# Tuning a nanobody against a GRAM domain-containing protein

The target is a GRAM domain-containing protein from Nitrososphaerota, or possibly one domain of it: MIEQGKDENIIIQEDCGEDKFGSGYLTLTNQRIIFQKGEARMLTLSKKITEIYLEVSLNKIKTVKTEGLLAKKVVIEVSEESGSKLYKFGVFSPGKWKDVIKDAVKTSSSK

The starting binder is a nanobody of 113 residues: DVQLVESGGGLVQPGGSLRLSCAASESIFRDYAMAWYRQGPGEQRELVAVIASSGYTNYADSVKGRFTISRDNAKNMVYLLMSNLRPEDTAVYYCNRLGNGPWGQGTQVTVSS

Modelled complex:
Amino acid sequence: MIEQGKDENIIIQEDCGEDKFGSGYLTLTNQRIIFQKGEARMLTLSKKITEIYLEVSLNKIKTVKTEGLLAKKVVIEVSEESGSKLYKFGVFSPGKWKDVIKDAVKTSSSK
Amino acid sequence: DVQLVESGGGLVQPGGSLRLSCAASESIFRDYAMAWYRQGPGEQRELVAVIASSGYTNYADSVKGRFTISRDNAKNMVYLLMSNLRPEDTAVYYCNRLGNGPWGQGTQVTVSS
């Protein structure tokens, strides 16, 4: 599992696929979104050598949307040094993920 | 800034029910996800339920089917209806904007066995 920071709380987690990385475990907290190799997270709970495919602070998320006529994926747009990059996750309820990510981003930027 | 006040806790027997309330000092609930957390003795605070601004809800596995989170945006209220309570539900319960900002005093729920 992830190593939680000070005042960090897990909001939602799901096993899913990402277009580039394949199968993994998607976690949203009130501070960041993380995509990890699913199997290894159960065996490496306390170690920094956990295979993290993606770790994005919420303040780097530009947009969140669903993709397709039937909303088949949740898509996040991330600010990176070389420009924006998209990550697409095949989750069970993409609309649920979109709404909760948007809320978390909004709350993290609230003073 | 925003103050959140939890109420509705108490002593209840196993199998009993309680409804917790969360009041905000300001009109903030409409645009934010809200959540209930709980903290038992010597434990970390854990997420119990979340309700998104859209109305989508999610629950910890330990409370699914027993607890219901709801909101009344016009009254700036969030609720947690707890049914079929068990001794392991004993904790101080808190509402919060997904763990951000200051925490209130919480409301104690004690389920005697």

The site combines a helical surface of the target, including K96, D99, V100, D103, A104, K106 and T107, with strand residues I11 and I12 and loop residues such as N9, N30 and S110. At the start, the binder's CDR1 and CDR2 loops lie along the helix, while CDR3 reaches the helix, I11 and N30.

Residues are numbered sequentially along each chain, without an antibody numbering scheme. Every structure and binding change here is a computational prediction, not an experimental observation. Each round mutates the parent, meaning the best design so far.

## Round 1

Q: With R to Y at position 97, is the binder predicted to bind less well than the parent?

A: Yes, less well. In CDR3, the parent's R97 only grazes target T107 and S110. The variant cannot be placed reliably on the target, so there are no contacts to explain the loss. R97 stays.

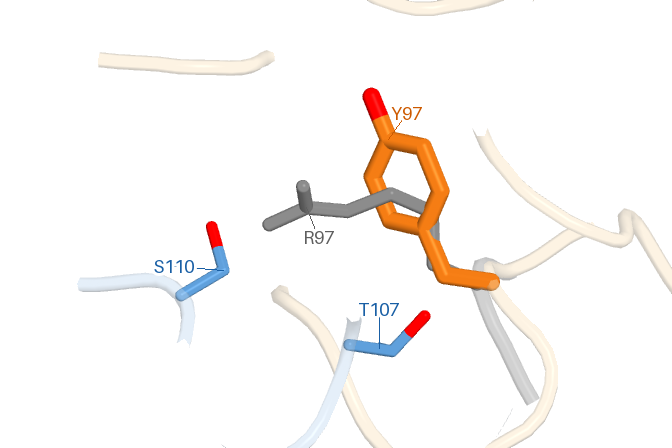
R to Y at position 97, overlaid on the parent's pose, with the old side chain gray, the new one orange and target T107 and S110 blue. These views use one predicted model apiece and draw its polar contacts as dashes; the text goes by what most predictions agree on, which may be fewer bonds.

## Round 2

Q: Would a variant with Y to H at position 32 and L to I at position 98 be preferred over the parent?

A: No, the parent is predicted to bind better. Its Y32, in CDR1, rests against target K106 and T107. Its L98, in CDR3, touches target I11, D103 and A104 and makes a backbone hydrogen bond to N30. The variant has no dependable pose, and neither mutation can be blamed individually. Both are dropped.

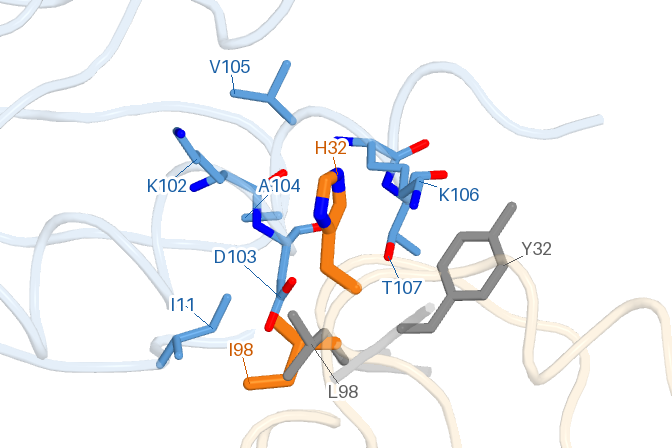
Y to H at position 32 and L to I at position 98, overlaid on the parent's pose near target I11, D103, A104, K106 and T107.

## Round 3

Q: Do A to I at position 33 and L to I at position 98 strengthen predicted binding?

A: Yes, greatly. In CDR1, A33 touches only target D103, whereas I33 also reaches I11 and A104 and forms a backbone hydrogen bond to T107. Binder I98 gives up leucine's contacts with D103 and A104 and settles against I11 and N30, keeping the backbone bond to N30. The larger residue at 33 seems to take over the space between helix and strand, though this round cannot divide the credit.

Elsewhere, binder D31 trades its backbone bond to target K106 for packing and a salt bridge, and framework Y37 gains a hydrogen bond to target N9. Binder L47 loses touch with I11, and S54 loses its hydrogen bond to D99. Both mutations carry forward.

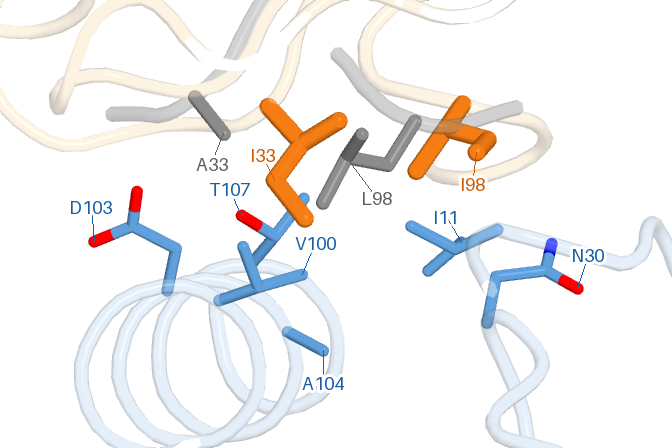
A to I at position 33 and L to I at position 98, with target I11, N30, D103, A104 and T107.

## Round 4

Q: What happens to predicted affinity when R to Y at position 97 is introduced into this new parent?

A: It holds about steady. Binder R97 now hydrogen-bonds to target S110, while Y97 leans on T107 instead. Neighbouring I98 gains contact with target N9 but loses its backbone bond to N30. These exchanges may roughly cancel, and the parent stays. The same mutation is unfavorable in round 1, so its effect depends on the surrounding design.

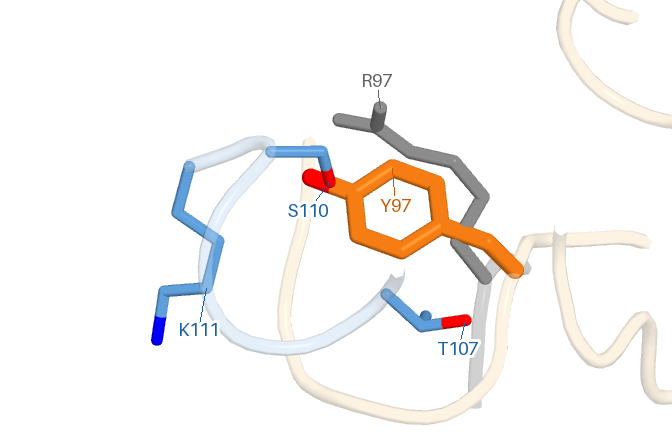
R to Y at position 97, with target T107, S110 and K111.

## Round 5

Q: With S to K at position 54, is the binder expected to bind less well than the parent?

A: No, it is predicted to bind better. In CDR2, S54 lies against target D99. Lysine keeps that contact and adds a salt bridge, so a positive charge beside this acidic part of the helix is a plausible source of the gain. K54 carries forward.

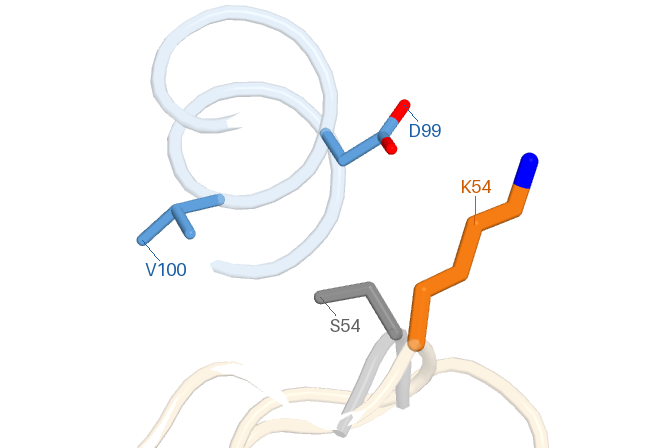
S to K at position 54, with target D99 and V100.

## Round 6

Q: Would a variant with I to Q at position 33 and Y to F at position 56 be preferred for engaging the target?

A: No, the parent's computed binding is far better. Its I33 sits against target I11, D103 and A104. Its Y56, in CDR2, contacts target I12, K96 and V100 and hydrogen-bonds to the backbone of I11. No reliable pose emerges for the variant. A polar glutamine may suit the largely nonpolar patch poorly, and phenylalanine lacks tyrosine's hydroxyl, but this round cannot separate the two. Neither is kept.

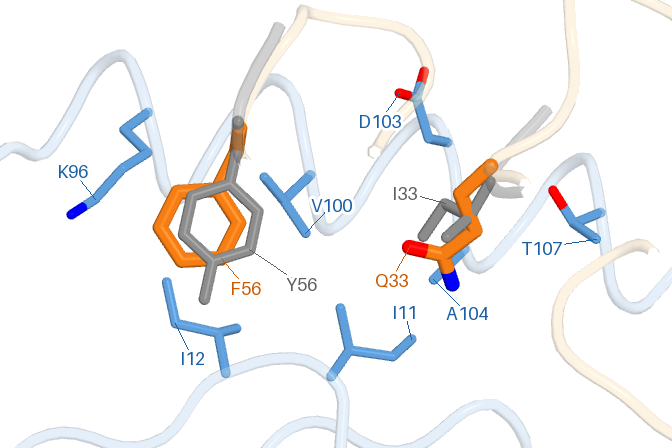
I to Q at position 33 and Y to F at position 56, overlaid on the parent's pose near target I11, I12, K96, V100, D103 and A104.

## Round 7

Q: Does Y to P at position 32 strengthen modelled binding?

A: No, it stays about the same. Binder Y32 lies along target K106, T107 and S110, while the compact proline touches D103 and K106. Binder D31 loses its packing and salt bridge with K106, and I33 loses its backbone bond to T107. In CDR3, however, N100 gains packing and a hydrogen bond with target D7, which may compensate. The parent stays.

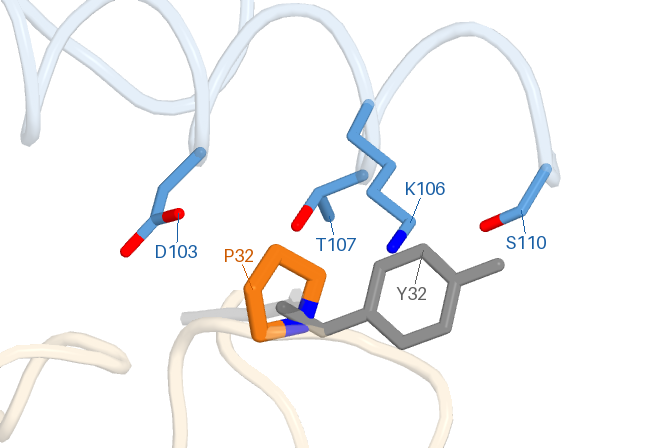
Y to P at position 32, with target D103, K106, T107 and S110.

## Round 8

Q: What happens to affinity with D to A at position 31 and K to N at position 54?

A: Predicted affinity falls sharply. In the parent, D31 forms a salt bridge with target K106, as K54 does with target D99. The variant's position on the target is uncertain, but neither replacement carries a charge. Lost charge pairing is therefore a reasonable explanation, with each mutation's share unknown. Both are discarded.

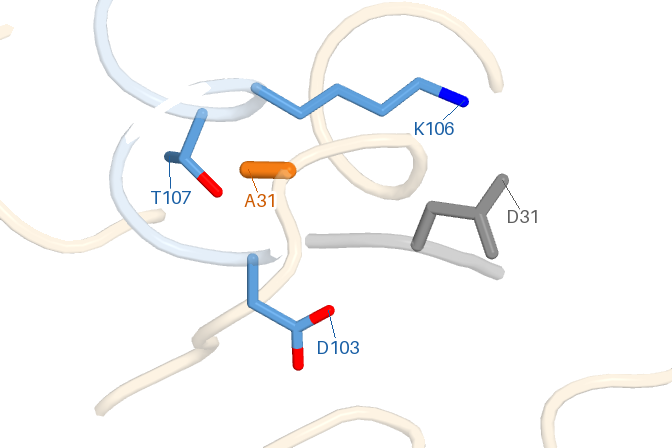
D to A at position 31, overlaid on the parent's pose near target D103, K106 and T107.

## Round 9

Q: With A to M at position 52 and I to Y at position 98, is the binder predicted to bind less well?

A: Yes, far less well. In CDR2, A52 just brushes target V100 and D103, while binder I98 fits against N9, I11 and N30. Both replacements are bulkier and may crowd the interface, although the variant gives no trustworthy pose in which to check this. The parent stays.

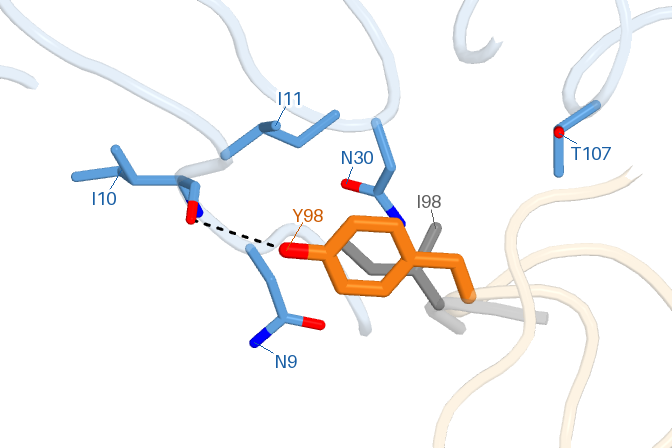
I to Y at position 98, with target N9, I10, I11, N30 and T107.

## Round 10

Q: Would a variant with Y to H at position 32 be preferred over the parent?

A: Yes, it is predicted to bind better. Binder Y32 rests on target K106, T107 and S110 without hydrogen-bonding to them. H32 stays against K106 and T107 and forms hydrogen bonds to T107 and S110, so its smaller, nitrogen-containing ring appears to suit these hydroxyl-bearing residues. Meanwhile, binder R97 exchanges its bond to S110 for contact with T107, and I98 loses its backbone bond to N30.

H32 carries forward. It is also part of the losing pair in round 2, which shows why a mutation can deserve a separate test in another parent.

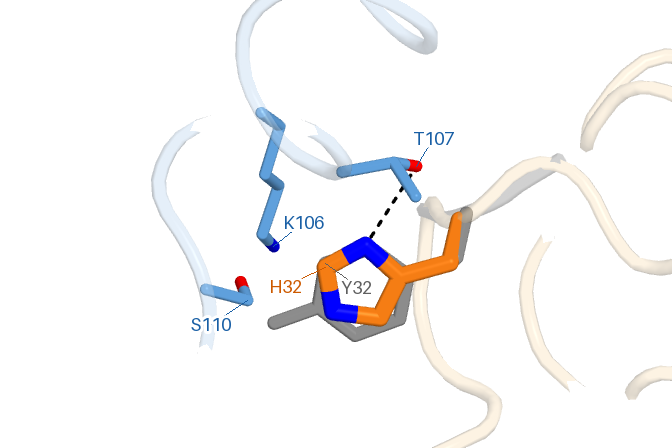
Y to H at position 32, with target K106, T107 and S110.

## Round 11

Q: Does Y to F at position 56 strengthen predicted binding?

A: No, it remains about the same. Binder F56 loses tyrosine's hydrogen bond to the backbone of target I11 but still covers I11, I12, K96 and V100. The ring thus seems to matter more than the hydroxyl, which points to Q33 as the likelier cause of the loss in round 6. Y56 stays.

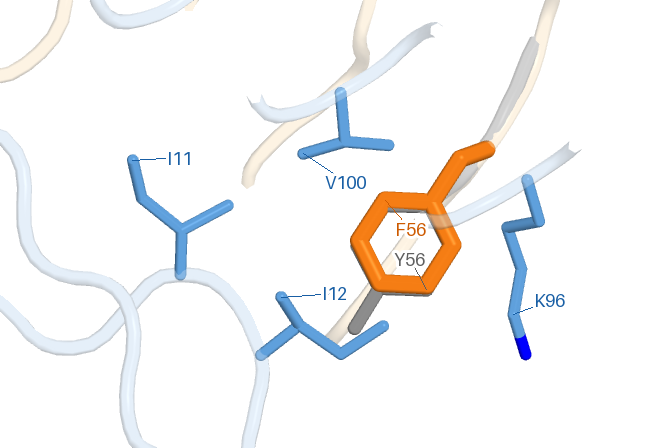
Y to F at position 56, with target I11, I12, K96 and V100.

## Round 12

Q: What happens to affinity with A to N at position 52 and G to Y at position 101?

A: Computed affinity drops steeply. Binder A52 only skims target V100 and D103, and G101, in CDR3, has no consistent target contact. The variant cannot be positioned with confidence, so contacts leave the result unexplained. Position 52 may have little room, or CDR3 may need glycine's flexibility. Neither mutation is kept.

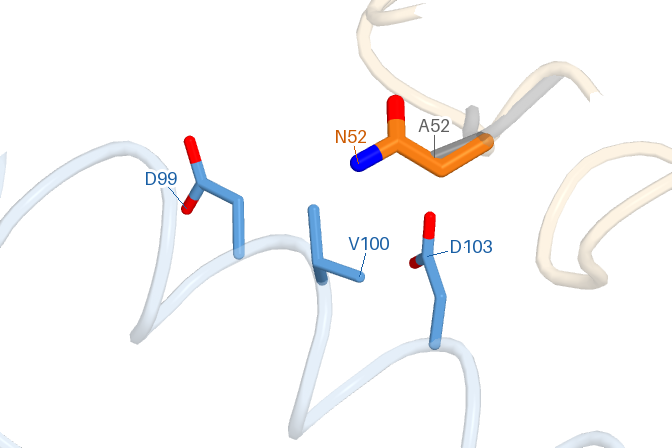
A to N at position 52, overlaid on the parent's pose near target D99, V100 and D103.

## Round 13

Q: With I to Y at position 33, is the binder expected to bind less well than the parent?

A: Yes, predicted binding is far weaker. Binder I33 nestles among target I11, D103 and A104, with its backbone bonded to T107, whereas the tyrosine variant has no convincing pose. A long, rigid aromatic side chain is probably too large for this space. I33 stays.

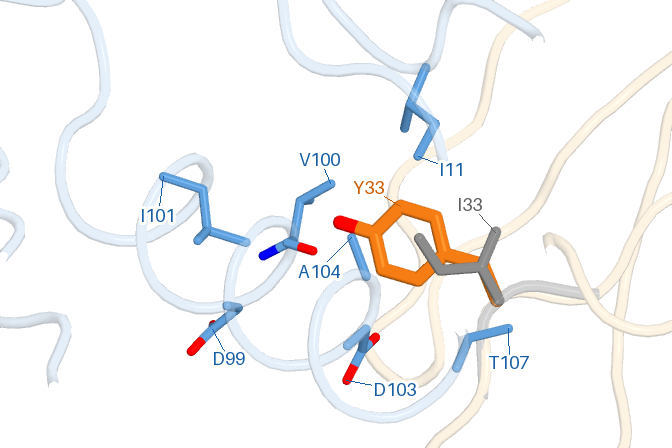
I to Y at position 33, overlaid on the parent's pose near target I11, V100, D103, A104 and T107.

## Round 14

Q: Would a variant with I to V at position 33 and I to L at position 98 be preferred?

A: No, the parent is predicted to bind far better. Binder V33, a carbon shorter, keeps target D103 and the backbone bond to T107 but no longer reaches I11 or A104. Binder L98 keeps I11 and N30, loses N9 and regains the backbone bond to N30. Binder N100 also gains a hydrogen bond to the backbone of T107.

The added bonds apparently cannot make up for the lost packing, though the two mutations are not separated here. The parent keeps both isoleucines.

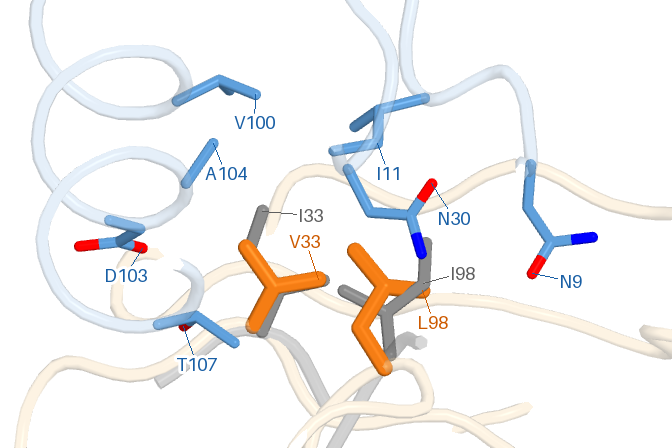
I to V at position 33 and I to L at position 98, with target N9, I11, N30, D103, A104 and T107.

## Round 15

Q: Does K to N at position 54 strengthen modelled binding?

A: No, it weakens it. Both binder residues lie against target D99, and the salt bridge of round 5 is not evident in this parent, so the contacts alone do not explain the difference. Lysine is favored over both serine and asparagine, which suggests that its charge helps even without a fixed bridge. K54 stays.

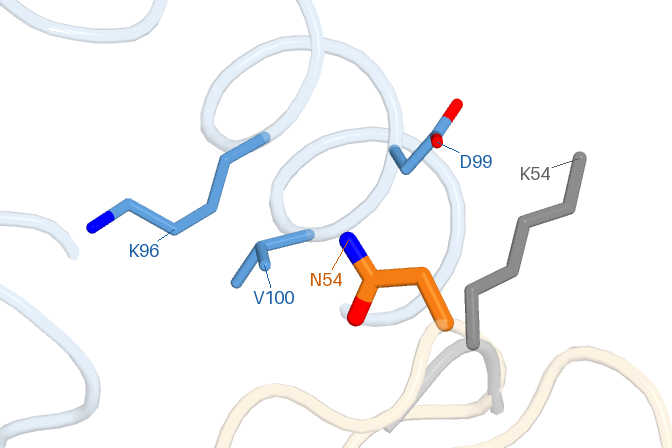
K to N at position 54, with target K96, D99 and V100.

## Round 16

Q: What happens to affinity with D to K at position 31 and A to M at position 52?

A: Predicted affinity falls a long way. Binder K31 loses aspartate's salt bridge to target K106, brings a like charge near it, and only grazes K106 and D103. Binder M52 presses against target I11 and V100, where alanine has just faint contact with V100 and D103.

Binder Y56 also loses target I11 and I12, including the bond to I11's backbone, and instead touches and hydrogen-bonds to D99. Methionine may be displacing the ring from the strand. Either mutation could account for the loss, and both are dropped.

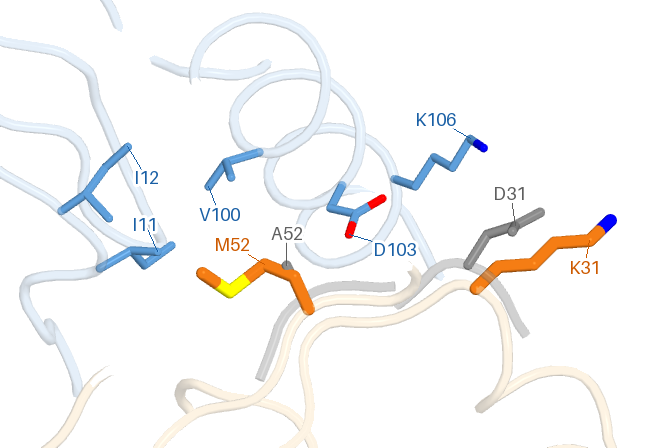
D to K at position 31 and A to M at position 52, with target I11, I12, V100, D103 and K106.

## Round 17

Q: With D to I at position 31 and N to S at position 100, is the binder predicted to bind less well?

A: Yes, much less well. Binder I31 cannot form the salt bridge to target K106 and makes only glancing contact with D103, K106 and T107. Neighbouring H32 loses its contact with K106 too. Neither residue at binder position 100 touches the target consistently, so position 31 is the likelier cause, although it is not tested alone. The parent stays.

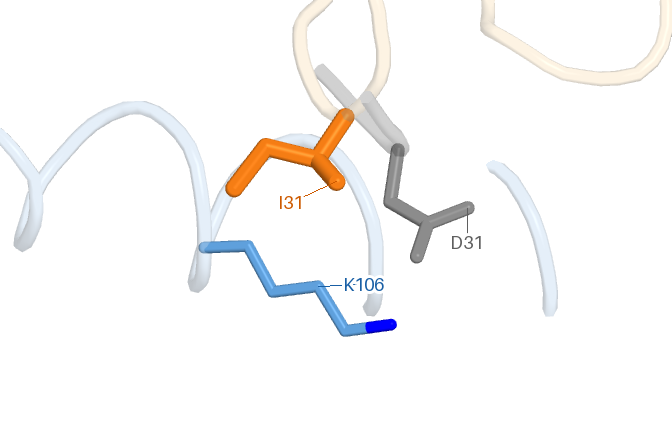
D to I at position 31, with target K106.

## The best design and what the target favors

The best design comes from round 10 and is predicted to bind far better than the start, with a confidently modelled interface. It carries Y to H at position 32, A to I at position 33, S to K at position 54 and L to I at position 98.

Its sequence is: DVQLVESGGGLVQPGGSLRLSCAASESIFRDHIMAWYRQGPGEQRELVAVIASKGYTNYADSVKGRFTISRDNAKNMVYLLMSNLRPEDTAVYYCNRIGNGPWGQGTQVTVSS

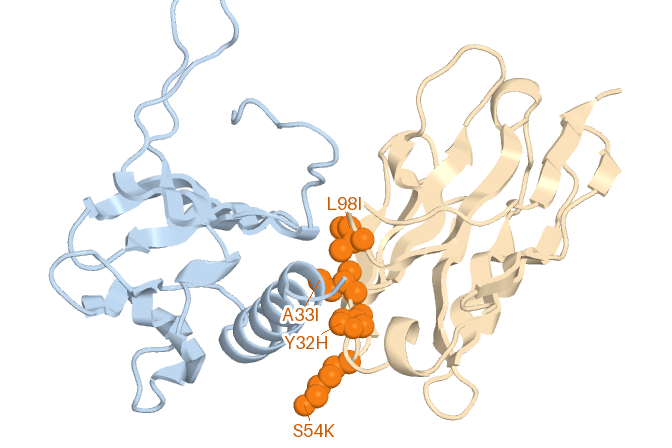
The whole final complex, with the target pale blue, the binder pale orange and the side chains that differ from the start as orange spheres.

The predictions favor closely fitted nonpolar side chains around target I11. Isoleucines at binder positions 33 and 98 work as a pair, the first spanning I11 and the helix at D103 and A104, the second meeting N9, I11 and N30. An aromatic ring at 56, either tyrosine or phenylalanine, covers target I11, I12, K96 and V100.

Around that core, they favor complementary polar residues: aspartate at 31 for target K106, histidine at 32 for T107 and S110, and lysine at 54 near D99. Binder Y37, S53 and N58, which are never varied, add modelled hydrogen bonds to target N9, D103 and the I11 backbone, respectively.

The predictions argue against tyrosine at 33 and against removing the charge at 54. With less certainty, because these mutations come in pairs, they also disfavor glutamine or valine at 33, losing the acid at 31, enlarging A52 or G101, and replacing I98 with leucine or tyrosine.